# Shaping a minibinder against a Komagataella ferroxidase

The surface that the binder covered on this Komagataella ferroxidase was a face of β-sheet. Acidic side chains lay toward one end, small polar and aliphatic residues filled the middle, and a tryptophan and an arginine lay toward the other end. The 76-residue minibinder laid its third helix across this face.

Target sequence: MLTQLLSRHIKRRNLSNRANIIYRHYSIGSTTDGRIISQEIKDLPLGKYHHAADSTLENMTEDLERFFENNSLDTCDVEYTSGILSLQIPKLGDYVINKQPPNKQIWLSSPLSGPKRFDYYRGLWIDSRTIDSAGQITNVLENTLHDLLAKEVSKGTGLPFQFNK

Starting binder sequence: QSSSLSAEAEEEFLELFDEAEPYMSPEQKEEFMEEFRRNMGDTEEQYMKLLHLIVRVRRFLREARRRERRRRRRRR

In silico complex, binder last:
Amino acid sequence: MLTQLLSRHIKRRNLSNRANIIYRHYSIGSTTDGRIISQEIKDLPLGKYHHAADSTLENMTEDLERFFENNSLDTCDVEYTSGILSLQIPKLGDYVINKQPPNKQIWLSSPLSGPKRFDYYRGLWIDSRTIDSAGQITNVLENTLHDLLAKEVSKGTGLPFQFNK
Amino acid sequence: QSSSLSAEAEEEFLELFDEAEPYMSPEQKEEFMEEFRRNMGDTEEQYMKLLHLIVRVRRFLREARRRERRRRRRRR
Repeated sequence: MLTQLLSRHIKRRNLSNRANIIYRHYSIGSTTDGRIISQEIKDLPLGKYHHAADSTLENMTEDLERFFENNSLDTCDVEYTSGILSLQIPKLGDYVINKQPPNKQIWLSSPLSGPKRFDYYRGLWIDSRTIDSAGQITNVLENTLHDLLAKEVSKGTGLPFQFNK
Repeated sequence: QSSSLSAEAEEEFLELFDEAEPYMSPEQKEEFMEEFRRNMGDTEEQYMKLLHLIVRVRRFLREARRRERRRRRRRR
């Protein structure tokens, strides 16, 4: 399903190029061509994907474990095993964050914000829906996996939380 | 099919279930298996619910092993 959605997004962009001069002007004018961004995501070697995804999820687990420990949040729990990060925050419910190697993505099931899909781009896991029809990435810093989860954890625990970079 | 994400998650559950089964009551076995059967399939929703089930069984196994270690220490 997600592979089909990404492919459809790319195909829509190509069809738009035939029908709409805006893509050509936009590509020349000021921002990265969306085709280049889409190709960069598609060209990510699987080995680099696994390294980046595992490193991200392992580091997030460590940061969350330390946060829960330092604040005596005994009812919260986090674990990363076999490509699946599980996170429990009693006020919010259960999170599942997992690797999706066929799409080179990380998927999130949030009890607060619902399902999310993230692509790896320039060291960041960005929400797949921030890529517009021209393939441009907008609001990157507001739409990362780290930013989303830090905000939700802070809300659910009532304590400020940020991931270590 | 055999390499689909659902097939991999189904396999992961079954391996985990076998490992945790010695610690389960008959009622717990039935409850976990019923939920597994409900969430077998190819939809995204079924896949994510299966991942949540895997997480619950992992938590069950972790707690069961912790209780077993405490029992062994007390008997010594």

All structures and effects described here were computed, and none was confirmed by experiment. Each mutant was made from the working design, meaning the best binder found up to that point, and was compared with it.

## 1. Val55Phe and Arg62Asp

The Val55Phe and Arg62Asp mutant was evaluated, and the predicted verdict was strongly detrimental. Both positions lay on the binder's third helix, where Val55 had rested against the target's Ser86 and Arg62 had formed salt bridges with its Asp77 and Glu79. The mutant could not be placed reliably on the target. An aspartate would face like charges, and a phenylalanine might crowd the sheet, but the two effects could not be separated. Neither replacement was kept.

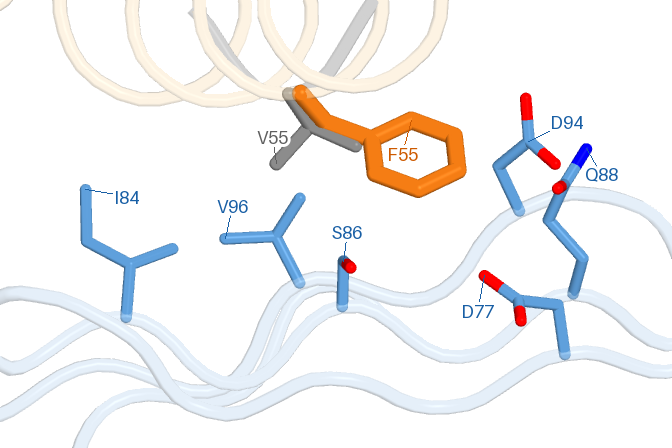
Val55Phe, laid onto the earlier design's pose near target Ser86, Gln88 and Val96, with the old side chain in gray, the new one in orange and target residues in blue. The close-ups each come from a single predicted structure, whose polar contacts are dashed; only those that persist from model to model count as bonds in the text.

## 2. Glu8Gly and Glu11Arg

Next to the working design, the Glu8Gly and Glu11Arg mutant was predicted to bind the target better. Both positions lay on the first helix and made no lasting contact with the target before or after, so direct contacts did not explain the gain. The binder did settle differently: its Leu5 moved from the target's Gln100 and Pro102 to Trp107, and its Arg59 formed a salt bridge with Asp94. Removing negative charge may have suited the partly acidic face. This mutant became the working design.

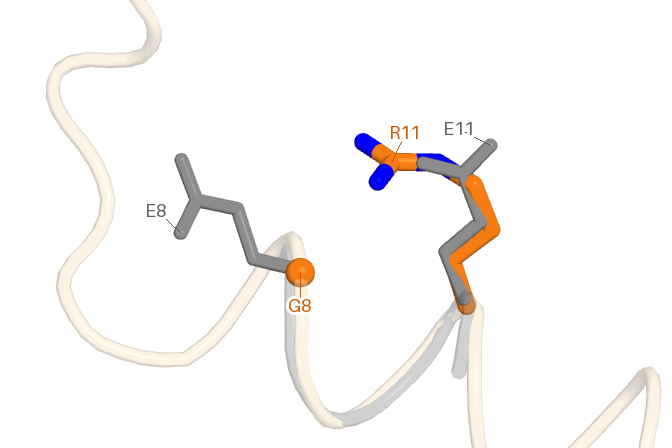
Glu8Gly and Glu11Arg, with no target residue close enough to be drawn.

## 3. Glu44Gly and Arg58Tyr

The Glu44Gly and Arg58Tyr mutant was expected to bind far less avidly than the working design. On the third helix, Glu44 had leaned on the target's Trp107 and paired with its Arg117, while Arg58 had lain against its Thr81. No dependable binding arrangement emerged for the mutant. Glycine offered no side chain for the salt bridge and tends to loosen helices, and tyrosine removed a positive charge near the target's Glu79. Either might have been responsible, and both were discarded.

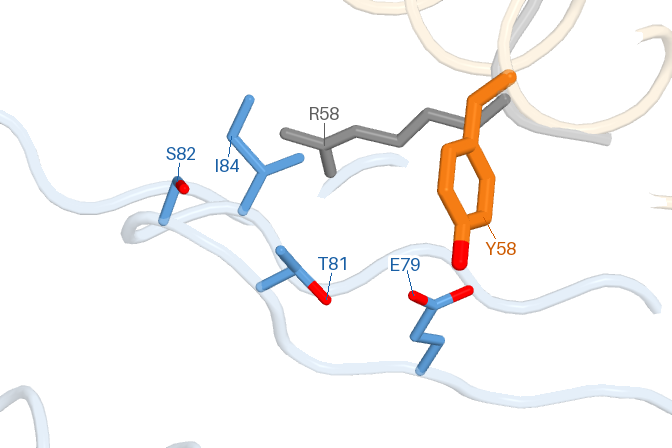
Arg58Tyr, laid onto the earlier design's pose near target Glu79, Thr81, Ser82 and Ile84.

## 4. Tyr47Trp

Tyr47Trp rendered the binder far less potent in the prediction. Tyr47, on the third helix, had hydrogen-bonded to the target's Asn98 and Gln100 while its ring met Trp107. With tryptophan there, the binder's position became uncertain. Since this was the only change, aromatic character alone was evidently insufficient. The site probably needed the size and hydroxyl placement of tyrosine, which was retained.

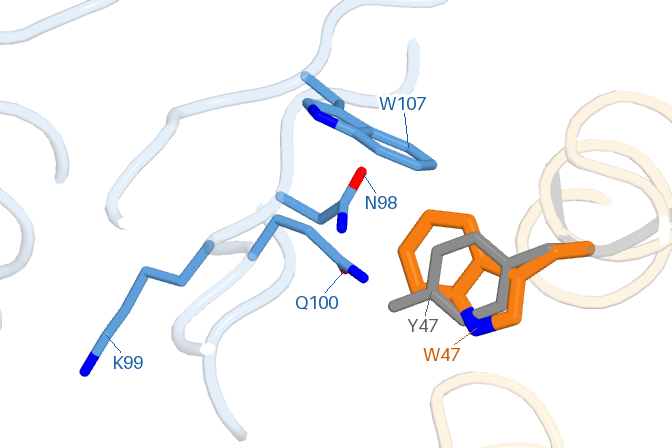
Tyr47Trp, laid onto the earlier design's pose among target Asn98, Lys99, Gln100 and Trp107.

## 5. Met48Gln and Leu51Gln

In the model, Met48Gln and Leu51Gln appeared to leave the binder much worse at binding. These third-helix residues had covered the middle of the sheet, Met48 touching the target's Val96, Trp107 and Ser109, and Leu51 its Val96 and Asn98. The mutant yielded no trustworthy complex. Polar amides are costly to bury without hydrogen-bonding partners, so the loss of a hydrophobic patch was a plausible cause, although each replacement's share was unknown. The pair was dropped.

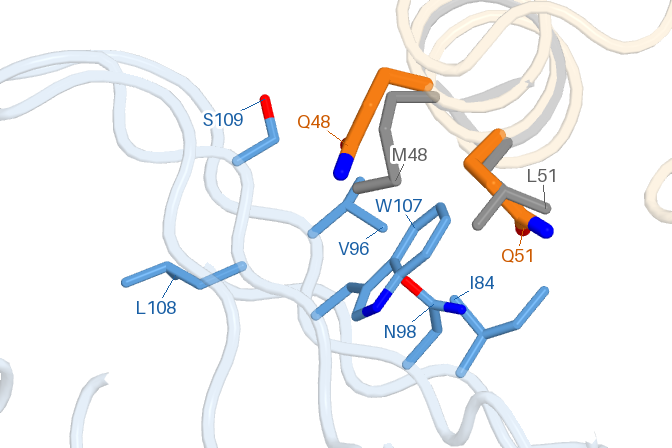
Met48Gln and Leu51Gln, laid onto the earlier design's pose over target Val96, Asn98, Trp107 and Ser109.

## 6. Leu5Arg

When Leu5Arg was examined, predicted binding was diminished. Leu5, in the loop before the first helix, had nestled against the target's Trp107, whereas arginine only grazed Trp107 and Gln100. The binder's Tyr47 also lost its hydrogen bond to the target's Asn98. A compact nonpolar side chain seemed to fit this edge better than a long charged one, and may have helped to steady the contacts nearby. Leucine stayed.

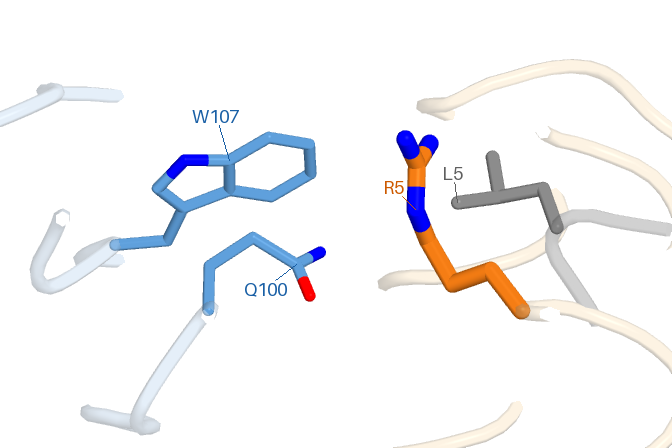
Leu5Arg near target Gln100 and Trp107, with the old binder laid onto the new pose.

## 7. Glu44Asp and Arg58Tyr

For the Glu44Asp and Arg58Tyr mutant, the computed verdict was severely detrimental. The contacts at stake on the third helix were again those of Glu44 with the target's Trp107 and Arg117, and of Arg58 with its Thr81. Aspartate preserved the negative charge that glycine had removed, yet the model still could not settle on a complex. Suspicion therefore fell on the shared Arg58Tyr, though the shorter reach of aspartate might also have mattered. The working design was unchanged.

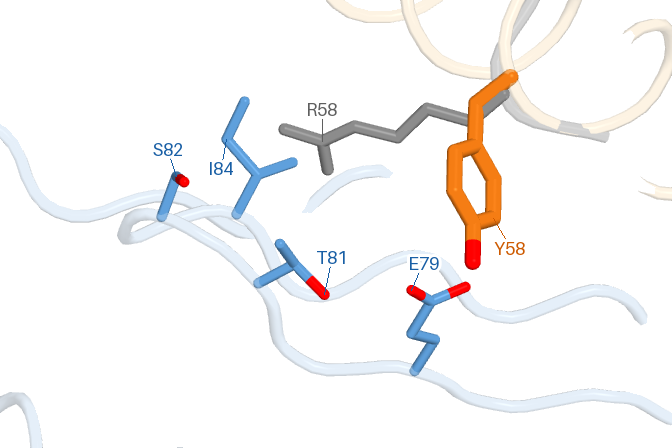
Arg58Tyr, laid onto the earlier design's pose beside target Glu79, Thr81 and Ile84.

## 8. Arg58Asp and Arg59Glu

Compared with the working design, the Arg58Asp and Arg59Glu mutant was predicted to bind far worse. Toward the far end of the third helix, Arg58 had contacted the target's Thr81, and Arg59 had lain along its Gln88 and paired with its Asp94. No reliable arrangement remained after the change. The double charge reversal would put carboxylates near the target's Asp77, Glu79 and Asp94, making repulsion a likely explanation. Both arginines were kept.

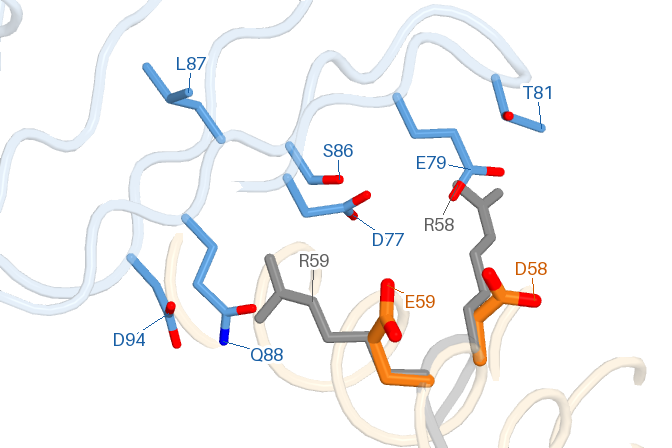
Arg58Asp and Arg59Glu, laid onto the earlier design's pose near target Asp77, Glu79, Thr81, Gln88 and Asp94.

## 9. Leu5Phe and Glu44Asp

The Leu5Phe and Glu44Asp mutant was expected to bind less avidly than the working design. The binder shifted, and the new phenylalanine in its N-terminal loop met the target's Gln100 and Pro102 instead of Trp107. On the third helix, Asp44 maintained the glutamate's contacts with the target's Trp107 and Arg117. Aspartate could thus support a complex, which strengthened the case against Arg58Tyr in the seventh mutant. The present decline might have reflected lost loop contact with Trp107, as with Leu5Arg, but neither replacement was isolated. Neither was adopted.

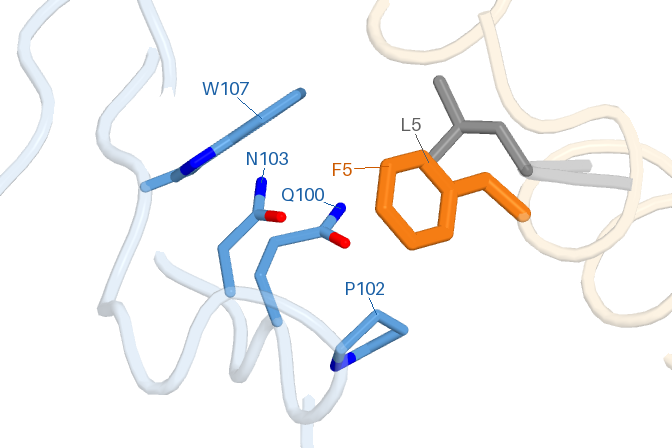
Leu5Phe near target Gln100, Pro102, Asn103 and Trp107.

## 10. His52Glu and Arg59His

Together, His52Glu and Arg59His made the binder much less potent in the model. His52, midway along the third helix, had touched the target's Asp94 and Val96 and hydrogen-bonded to its Ser109, while Arg59 had engaged Gln88 and Asp94. The mutant's placement was unresolved. Glutamate would bring a negative charge beside Asp94, and histidine, short and mostly neutral, would be a poor substitute in the arginine's salt bridge. Either or both could have accounted for the loss, and the pair was set aside.

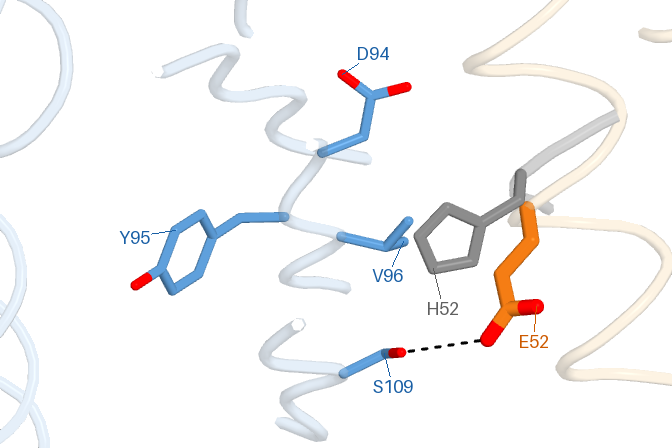
His52Glu near target Asp94, Tyr95, Val96 and Ser109.

## 11. Tyr47Gln and Arg58Gln

In the prediction, Tyr47Gln and Arg58Gln appeared to leave the binder far worse at binding. The replacements affected opposite ends of the third helix's footprint, where Tyr47 had met the target's Asn98, Gln100 and Trp107, and Arg58 its Thr81. No credible complex was found. Glutamine can form hydrogen bonds, but it supplied neither the tyrosine's ring nor the arginine's charge. The result agreed with earlier losses involving both positions without distinguishing between them, and the working design stood.

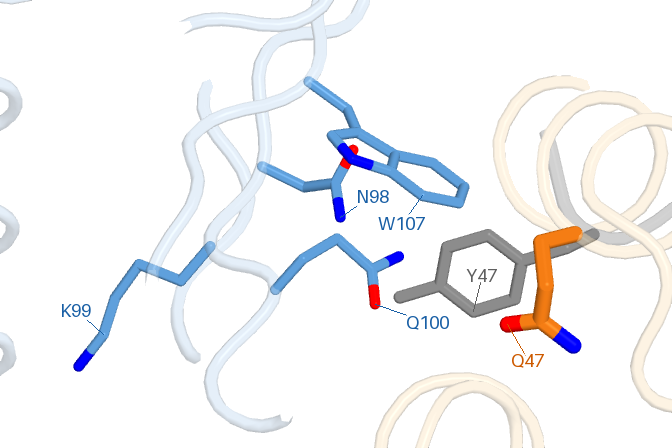
Tyr47Gln near target Asn98, Lys99, Gln100 and Trp107.

## 12. Met48Phe

When Met48Phe was examined, predicted binding was enhanced. Methionine at this third-helix position had touched the target's Val96, Trp107 and Ser109. Phenylalanine gave up Val96, kept Trp107 and Ser109, and reached Leu108 and Pro115, while the binder's Glu44 lost its contact with Trp107. The broad, rigid ring probably covered this part of the sheet more fully, consistent with the poor showing of the mutant that carried a polar glutamine here. Phe48 entered the working design.

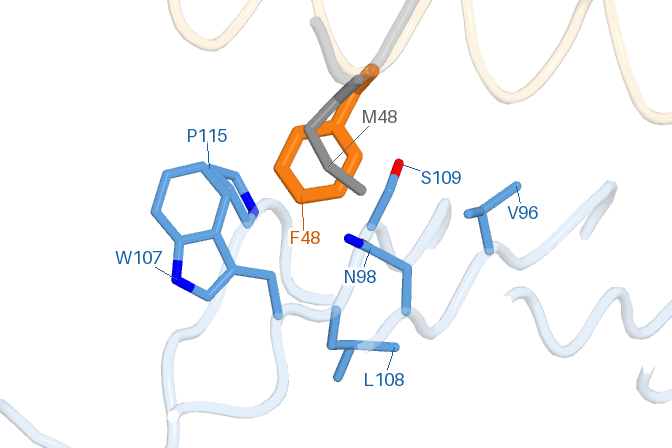
Met48Phe among target Val96, Trp107, Leu108, Ser109 and Pro115.

## 13. Glu12Asp and Ile54Leu

For the Glu12Asp and Ile54Leu mutant, the computed verdict was beneficial. Glu12, on the first helix, had brushed the target's Ser82, and the shorter aspartate made no persistent contact. On the third helix, leucine only skimmed the target's Ile84, as isoleucine had. These contacts did not explain the gain. Leucine's greater helix propensity might have helped, but neither replacement could be credited alone. Both were carried into the working design.

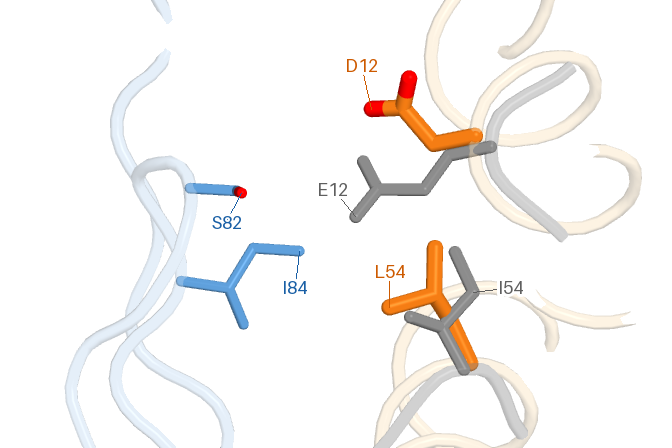
Glu12Asp and Ile54Leu near target Ser82 and Ile84.

## 14. Leu54Trp

Next to the working design, the Leu54Trp mutant was predicted to bind about equally well. Where leucine on the third helix had made only glancing contact with the target's Ile84, tryptophan spread over Thr81, Ser82 and Ile84. However, the binder's Arg58 lost a hydrogen bond that it made in the working design to the backbone of Thr81. The added surface and the lost bond may have cancelled out. Leucine was retained.

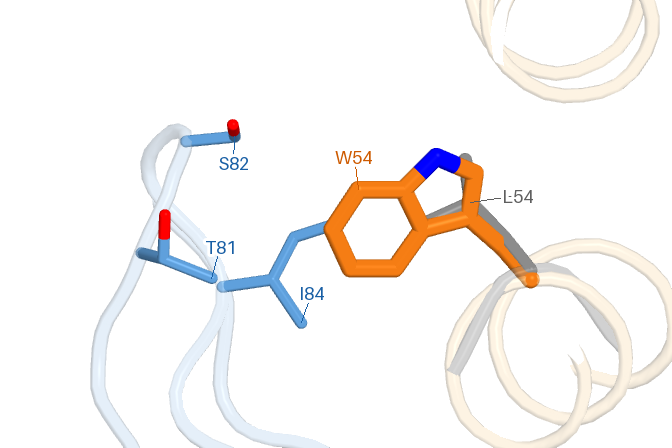
Leu54Trp beside target Thr81, Ser82 and Ile84.

## 15. Leu16Arg and Glu19Ala

The Leu16Arg and Glu19Ala mutant was expected to bind less avidly than the working design. Neither first-helix residue had been in sustained contact with the target. Arg16 gained a hydrogen bond to the backbone of the target's Ser82, Ala19 remained out of contact, and the binder shifted on the sheet. The new bond did not explain a decline. Losing leucine might have disturbed the packing between the binder's own helices, but this was conjecture. Both replacements were discarded.

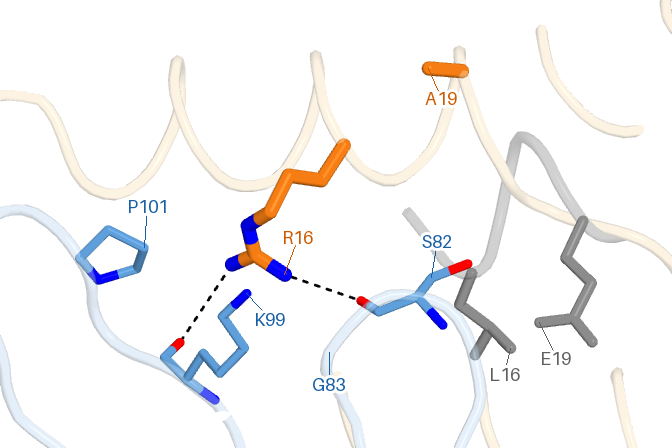
Leu16Arg and Glu19Ala near target Ser82, Gly83, Lys99 and Pro101, with the old binder laid onto the new pose.

## The best design and what the target favored

The thirteenth mutant was the best overall, carrying Glu8Gly, Glu11Arg, Glu12Asp, Met48Phe and Ile54Leu. It was predicted to bind far better than the starting design, and its interface was modelled with confidence.

Final binder sequence: QSSSLSAGAERDFLELFDEAEPYMSPEQKEEFMEEFRRNMGDTEEQYFKLLHLLVRVRRFLREARRRERRRRRRRR

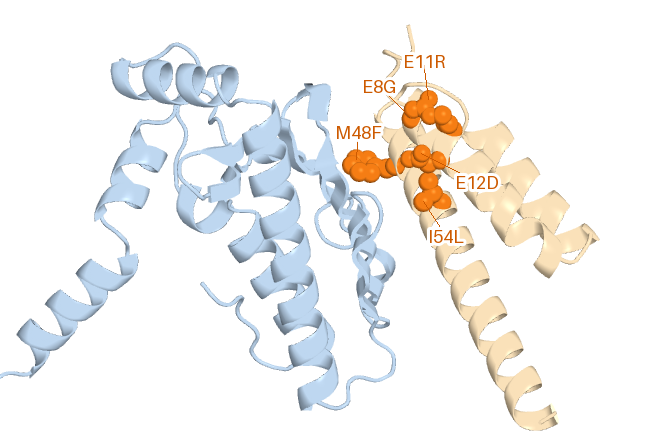
The final complex, with the target in pale blue, the binder in pale orange and the side chains that differ from the start as orange spheres.

The predictions favored a third helix whose chemistry followed that of the sheet. At one end, the binder's acidic Glu44 paired with the target's Arg117, and Tyr47 combined a ring against Trp107 with hydrogen bonds to Asn98 and Gln100. The aromatic Phe48 and the loop's aliphatic Leu5 also met Trp107. In the middle, nonpolar Leu51 covered the target's Val96 and Asn98, compact Val55 sat on Ser86, and His52 hydrogen-bonded to Ser109.

At the acidic end, the predictions favored arginines. In the final model, the binder's Arg58 paired with the target's Glu79 and hydrogen-bonded to Ser86 and to the backbone of Thr81 and Ile84. Arg59 hydrogen-bonded to Gln88, and Arg62 paired with Asp77 and Glu79. Position 54 tolerated extra bulk without predicted benefit.

The changes to avoid, according to the predictions, were tryptophan in place of Tyr47 and arginine in place of Leu5. On the less direct evidence of paired replacements, they also included polar residues at positions 48 and 51, the loss of Arg58, and acidic side chains at positions 52, 58, 59 or 62, where the binder faced the target's own carboxylates.